A binder for this bacterial Fido domain-containing protein faced a problem of mixed chemistry. The site combined helices and loops, with small hydrophobic surfaces lying among acidic and basic side chains. Covering the former meant stripping water from some of the latter, a cost that usually has to be repaid with hydrogen bonds or salt bridges.

Target sequence: MEYLSGEDILVMHSEIVDATGGTHGIRDTELFISIIERPKASFGGTEMHATVFAKAAVYLESLAQYHVFIDGNKRTALAASARFLFVNGYDLTASNTEVEVFVLRTVEEKLGLEEIADWFESNVKRINS

Starting nanobody (VHH), numbered sequentially like the target: EVQLVESGGGLVQPGGSLRLSCAASGFTISRYRMAWFRQAPGKEREFVAESEEGRPTFYGASVVGRFTMSRDDSKNTVYLQMNSLRAEDTAVYYCAAEDDRIFENDFNYWGQGTLVTVSS

All structures and outcomes here were computed, and none was confirmed by experiment. Each round altered the parent, the best design up to that point.

## Round 1: E98W and R101Y

With E98W and R101Y in CDR3, the modelled interface deteriorated. The binder's Glu98 had formed a salt bridge with target Lys74, whereas its Arg101 only grazed target Leu104. Tryptophan cannot pair with a charge in that way, which may explain the loss, but the variant could not be docked reliably and neither substitution was isolated.

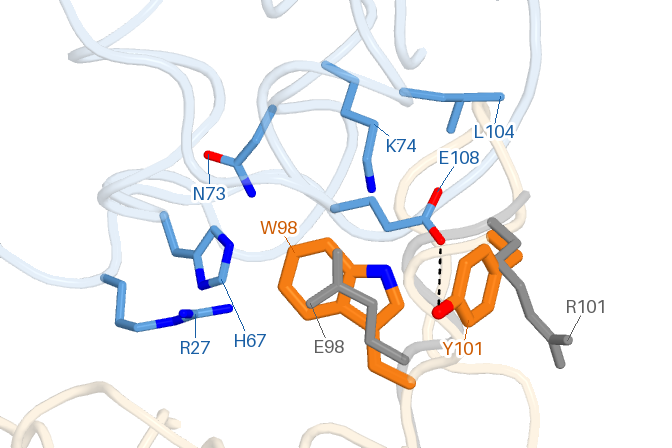
E98W and R101Y near target Lys74 and Leu104, with old side chains in gray, new ones in orange and target residues in blue. Each close-up shows one of several predicted models, with close polar atoms joined by dashes; the description keeps to bonds found in a majority of the models.

## Round 2: F58W, R101I and F103Y

F58W in CDR2, with R101I and F103Y in CDR3, was predicted to impair binding. The binder's Phe58 had rested against target Arg27. Its Phe103 had covered target Leu78, Val103 and Leu104, along with Lys74, Arg75 and Glu100. A tyrosine hydroxyl might have been crowded or left unpaired there, although no dependable pose emerged to show it.

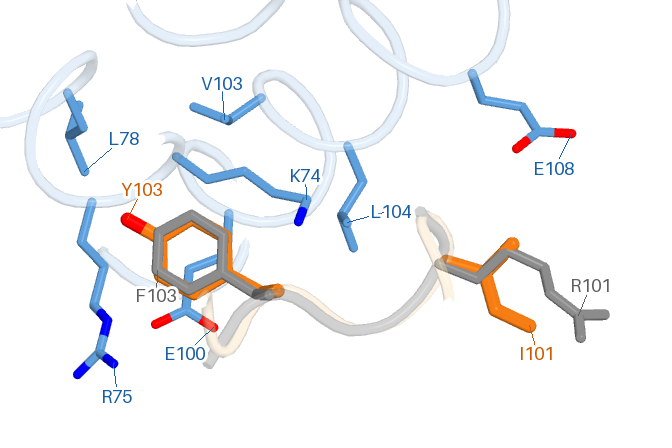
F103Y and R101I beside target Lys74, Arg75, Leu78, Val103 and Leu104.

## Round 3: R101G and N105F

The CDR3 pair R101G and N105F made the modelled interface worse. Both original residues were peripheral, Asn105 just brushing target Thr20, Gly21, Asp71 and Lys74. Such faint contacts did not explain the result, and the variant's placement was uncertain. Glycine may have loosened the loop, or phenylalanine may have lacked room.

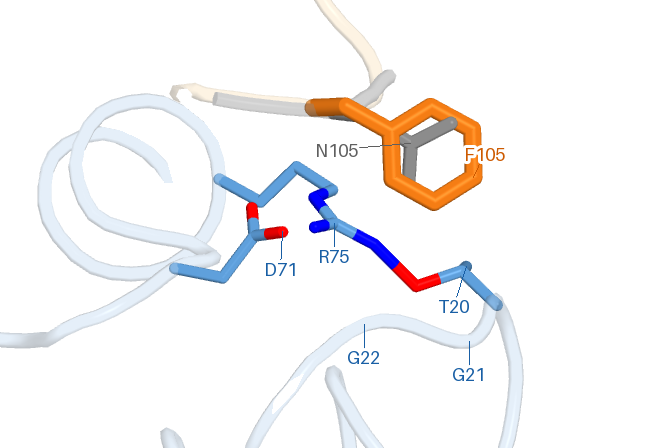
N105F near target Thr20, Gly21, Asp71 and Arg75.

## Round 4: E50D and D100F

E50D in CDR2 and D100F in CDR3 improved the modelled interface. The binder's shorter Asp50 retained the salt bridge with target Arg27. Its Asp100 had scarcely reached the target, but Phe100 settled against target Val107, plausibly a better match for that nonpolar side chain. The binder's Glu52 also gained a salt bridge with target Lys110. Both substitutions passed into the new parent, their separate contributions unknown.

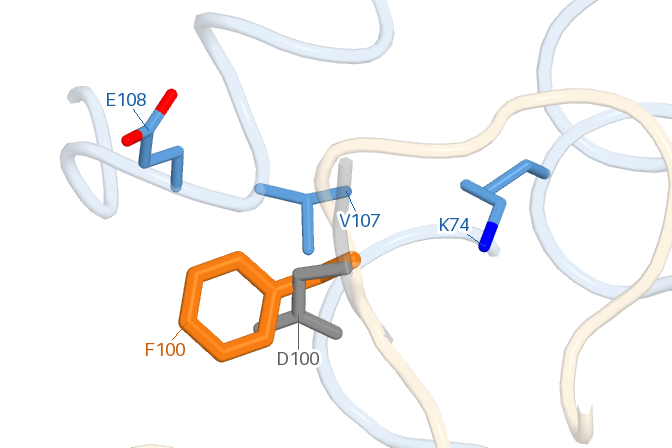
D100F beside target Lys74, Val107 and Glu108.

## Round 5: E52D, E53R and F107W

Predicted binding improved with E52D and E53R in CDR2 and F107W in CDR3. The binder's Glu53 had made no lasting contact. Arg53 hydrogen-bonded to the backbone of target Glu108 and, through its own backbone, to target Lys110, despite their like charges. The binder's Trp107, which has a ring donor that phenylalanine lacks, bonded to the backbone of target Ile70.

These gains apparently outweighed the costs. The shortened Asp52 gave up a hydrogen bond to target His67 and the salt bridge with Lys110, and the binder's Asp106 lost its bond to the backbone of target Asn73. All three substitutions were carried forward.

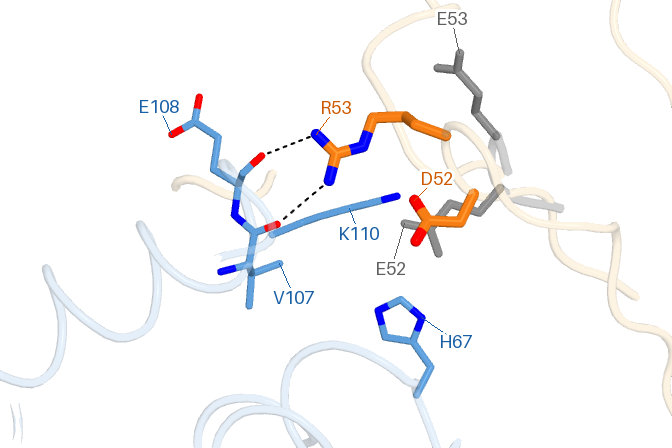
E52D and E53R near target His67, Val107, Glu108 and Lys110.

## Round 6: D50L, F100W and I102M

The modelled interface deteriorated sharply under D50L, F100W and I102M. Leucine removed the acid that paired with target Arg27, and tryptophan enlarged a ring already lying against target Val107 and Glu108. The binder's Ile102 had bonded to target Lys74 through its backbone, which methionine could in principle also do. Lost charge pairing or crowding seemed likelier causes, but no pose was trustworthy.

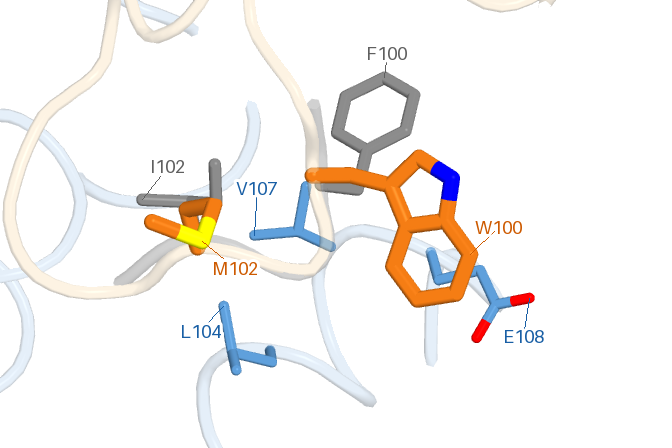
F100W and I102M near target Leu104, Val107 and Glu108.

## Round 7: R101I and F103Y

R101I and F103Y, this time without F58W, were predicted to impair binding severely. The pair was thus harmful by itself in this parent, and left the binding mode unresolved. The binder's Phe103 had been closely engaged with the helical surface around target Val103, making the added hydroxyl a reasonable suspect. However, Arg101 might have supported the loop despite its marginal contact.

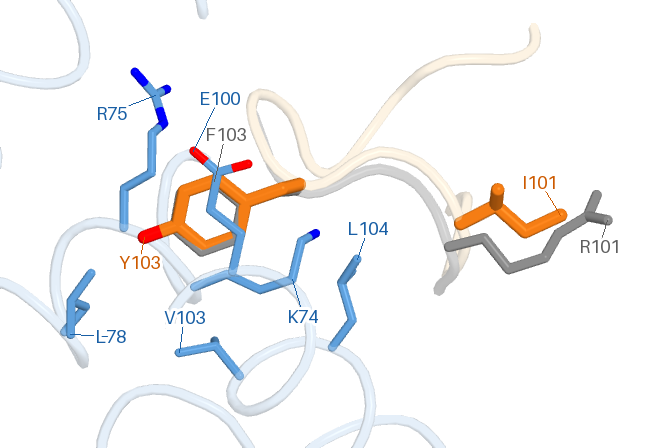
F103Y and R101I near target Leu78, Glu100, Val103 and Leu104.

## Round 8: D50Y, D52Q and N105L

D50Y, D52Q and N105L brought a large deterioration of the modelled interface, with no credible pose. The binder's Asp50 again lost the charge that paired with target Arg27, and a second acid disappeared near target Lys110. Its Asn105 had been making a backbone hydrogen bond to target Lys74, which leucine could have disturbed indirectly by reshaping the loop.

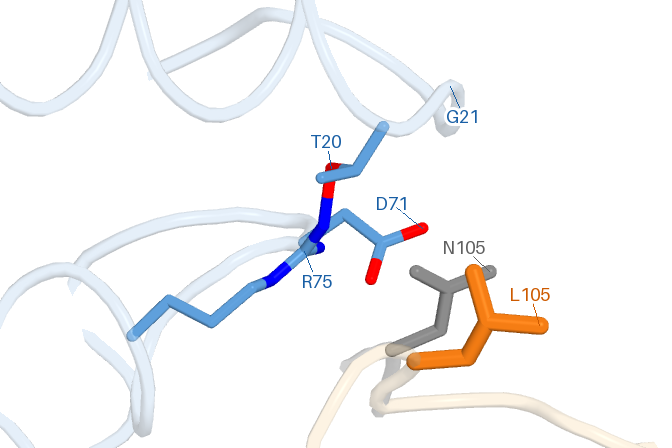
N105L near target Thr20, Gly21, Asp71 and Arg75.

## Round 9: R55F, E98T and D106S

Combining R55F in CDR2 with E98T and D106S greatly weakened predicted binding. The binder's Arg55 had lain on target Tyr66 and bonded to the backbone of Gln65, a bond that a phenyl ring cannot supply. Its Glu98 and Asp106 had both formed salt bridges with target Lys74. Removing these polar links together probably explained why the variant found no convincing position.

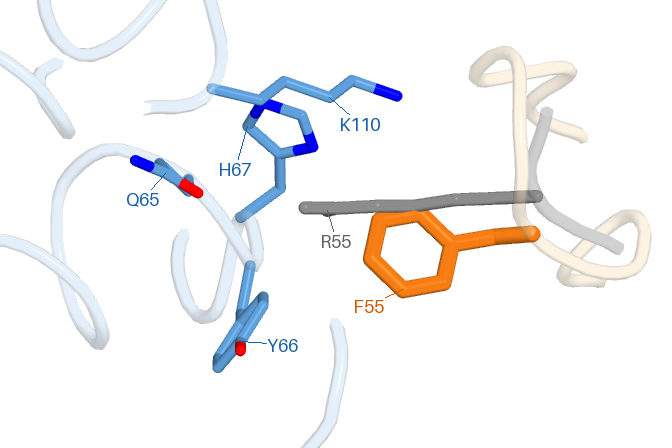
R55F near target Gln65, Tyr66, His67 and Lys110, with the variant laid onto the parent's pose.

## Round 10: T57P and F103I

With T57P in CDR2 and F103I in CDR3, the modelled interface improved. Neither threonine nor proline at binder position 57 made steady contact, so any effect there was presumably conformational. The binder's Ile103 no longer reached target Leu78 but kept the ring's other contacts, showing that the modelled packing did not require an aromatic residue.

Elsewhere, the binder's Asp52 formed a salt bridge with target Lys110, and its Asp99 gained a backbone bond to target Lys74. Its Asp106 lost the salt bridge with Lys74 but regained the bond to the backbone of target Asn73. The smaller side chain may have let CDR3 seat differently, though proline could have contributed. Both substitutions were kept.

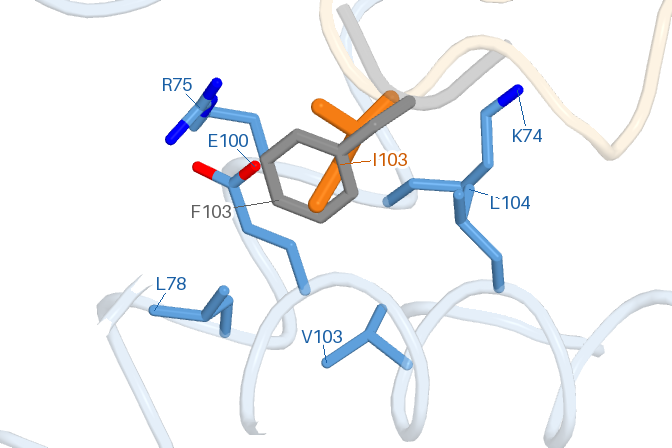
F103I beside target Lys74, Arg75, Leu78, Glu100, Val103 and Leu104.

## Round 11: R33T and R53K

R33T in CDR1 and R53K in CDR2 were predicted to impair binding markedly. The binder's Arg33 had leaned on target His67, and its Arg53 had bonded to the backbone of target Val107 and Glu108. Threonine has less reach, and lysine keeps the charge without arginine's broad array of donors. Either could have mattered, since the new contacts could not be established.

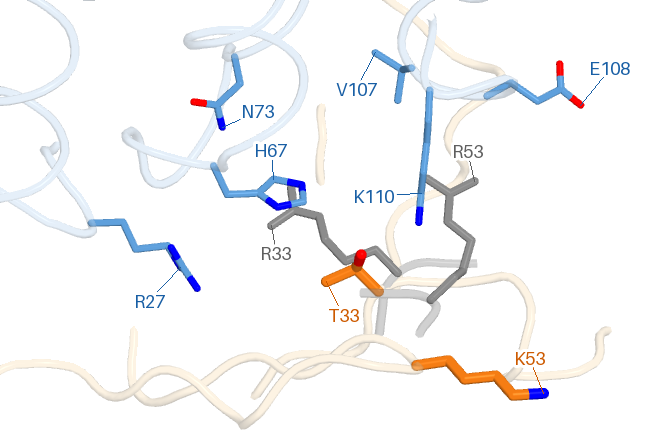
R53K and R33T near target Arg27, His67, Val107, Glu108 and Lys110.

## Round 12: R55N, E98V and D99E

After R55N, E98V and D99E, the modelled interface was far worse and the pose indeterminate. Asparagine may have been too short to preserve Arg55's bond to the backbone of target Gln65. Valine ruled out Glu98's salt bridge with target Lys74, while lengthening the binder's Asp99 might have shifted its backbone bond to the same lysine.

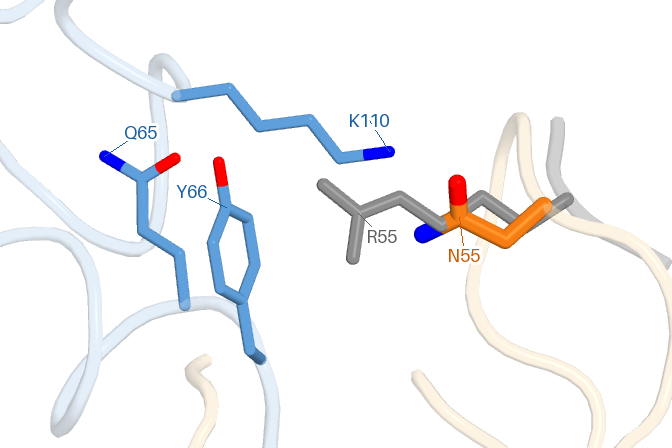
R55N near target Gln65, Tyr66 and Lys110, with the variant superimposed on the parent's pose.

## Round 13: R33F and D106Y

Predicted binding fell steeply with R33F and D106Y. The binder's Asp106 had fitted against the target's Asp71–Asn73 stretch, hydrogen-bonding through both backbone and side chain. A bulky phenol could hardly have reproduced that arrangement. Yet Arg33, which touched target His67, changed too, and without a reliable pose the blame could not be divided.

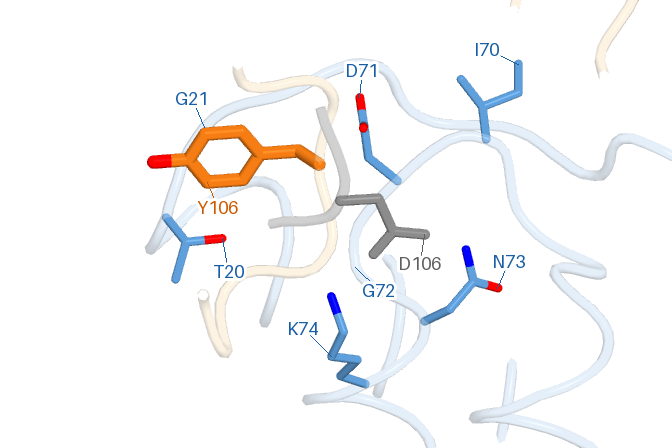
D106Y beside target Ile70, Asp71, Gly72, Asn73 and Lys74.

## Round 14: R33Y and F100W

R33Y with F100W caused the modelled interface to deteriorate greatly, leaving the nanobody's placement in doubt. Replacing the binder's Arg33 removed a like-charge approach to target Arg27, but once more brought no net benefit. Its flexible chain may have suited target His67 better than a ring, or Trp100 may have been too large beside target Val107.

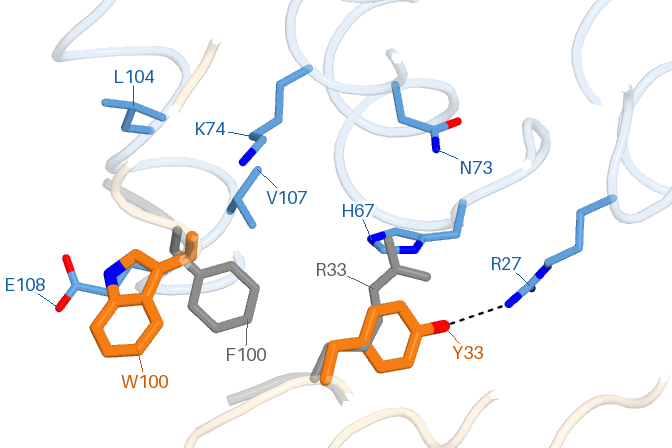
F100W and R33Y near target Arg27, His67, Val107 and Glu108.

## Round 15: E98W and E104D

E98W and E104D in CDR3 were predicted to weaken binding substantially. The first again removed the salt bridge with target Lys74. The second shortened the binder's Glu104, which had touched target Thr20 and paired with Arg75. Both charge pairs may have been lost, although the model offered no firm pose.

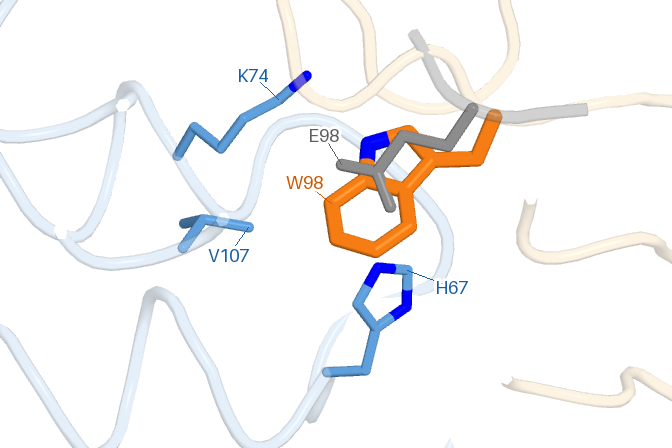
E98W near target His67, Lys74 and Val107.

## Round 16: D52L, F58H and E98D

D52L, F58H and E98D worsened the modelled interface. The binder's His58 kept the contacts with target Arg27 and Asp28 and added a bond to the Arg27 backbone. Its Asp98 preserved the salt bridge with target Lys74, and its Asp106 regained one.

However, Leu52 lost the aspartate's contact with target His67 and salt bridge with Lys110. The neighbouring Arg53 lost its bonds to target Val107, Glu108 and Lys110, while Arg55 gained one to His67. This suggested that Asp52 had helped position CDR2, though D52L was not tested alone.

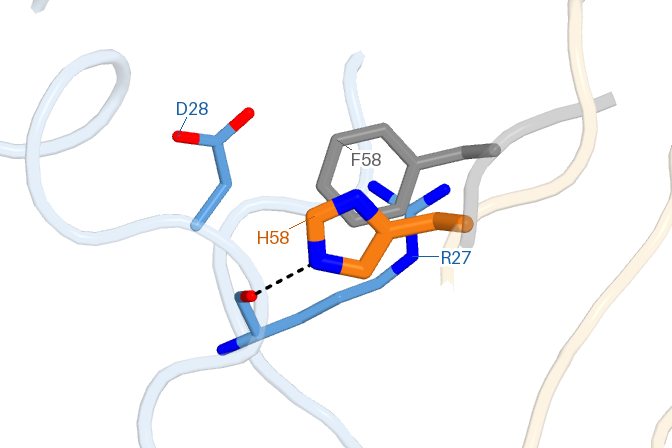
F58H beside target Arg27 and Asp28.

## The resulting design

The best design came from round 10 and carried E50D, E52D, E53R, T57P, D100F, F103I and F107W. Its modelled interface was confidently predicted and far better than the starting one.

Final sequence: EVQLVESGGGLVQPGGSLRLSCAASGFTISRYRMAWFRQAPGKEREFVADSDRGRPPFYGASVVGRFTMSRDDSKNTVYLQMNSLRAEDTAVYYCAAEDFRIIENDWNYWGQGTLVTVSS

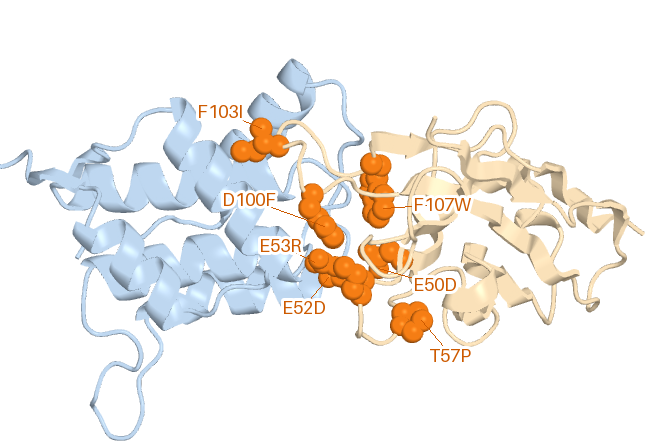
The final complex, with the target in pale blue, the binder in pale orange and side chains that differ from the start as orange spheres.

The predictions favored acids at binder positions 50, 52, 98 and 104, facing target Arg27, Lys110, Lys74 and Arg75 respectively. They favored moderately sized hydrophobic residues on the helical surface: Phe100 against target Val107, and Ile103 against target Val103 and Leu104. Target backbone groups were served by the binder's Arg53, Arg55, Asp106 and Trp107, while its Arg33, Phe37, Phe47 and Phe58 covered the loops around target Arg27, His67 and Ile70.

The predictions disfavored combinations that neutralized the paired acids, placed tryptophan at 100 or tyrosine at 103, or replaced Arg33, Arg101, Asn105 or Asp106. Because substitutions always came in groups, these preferences remained inferences for any single position.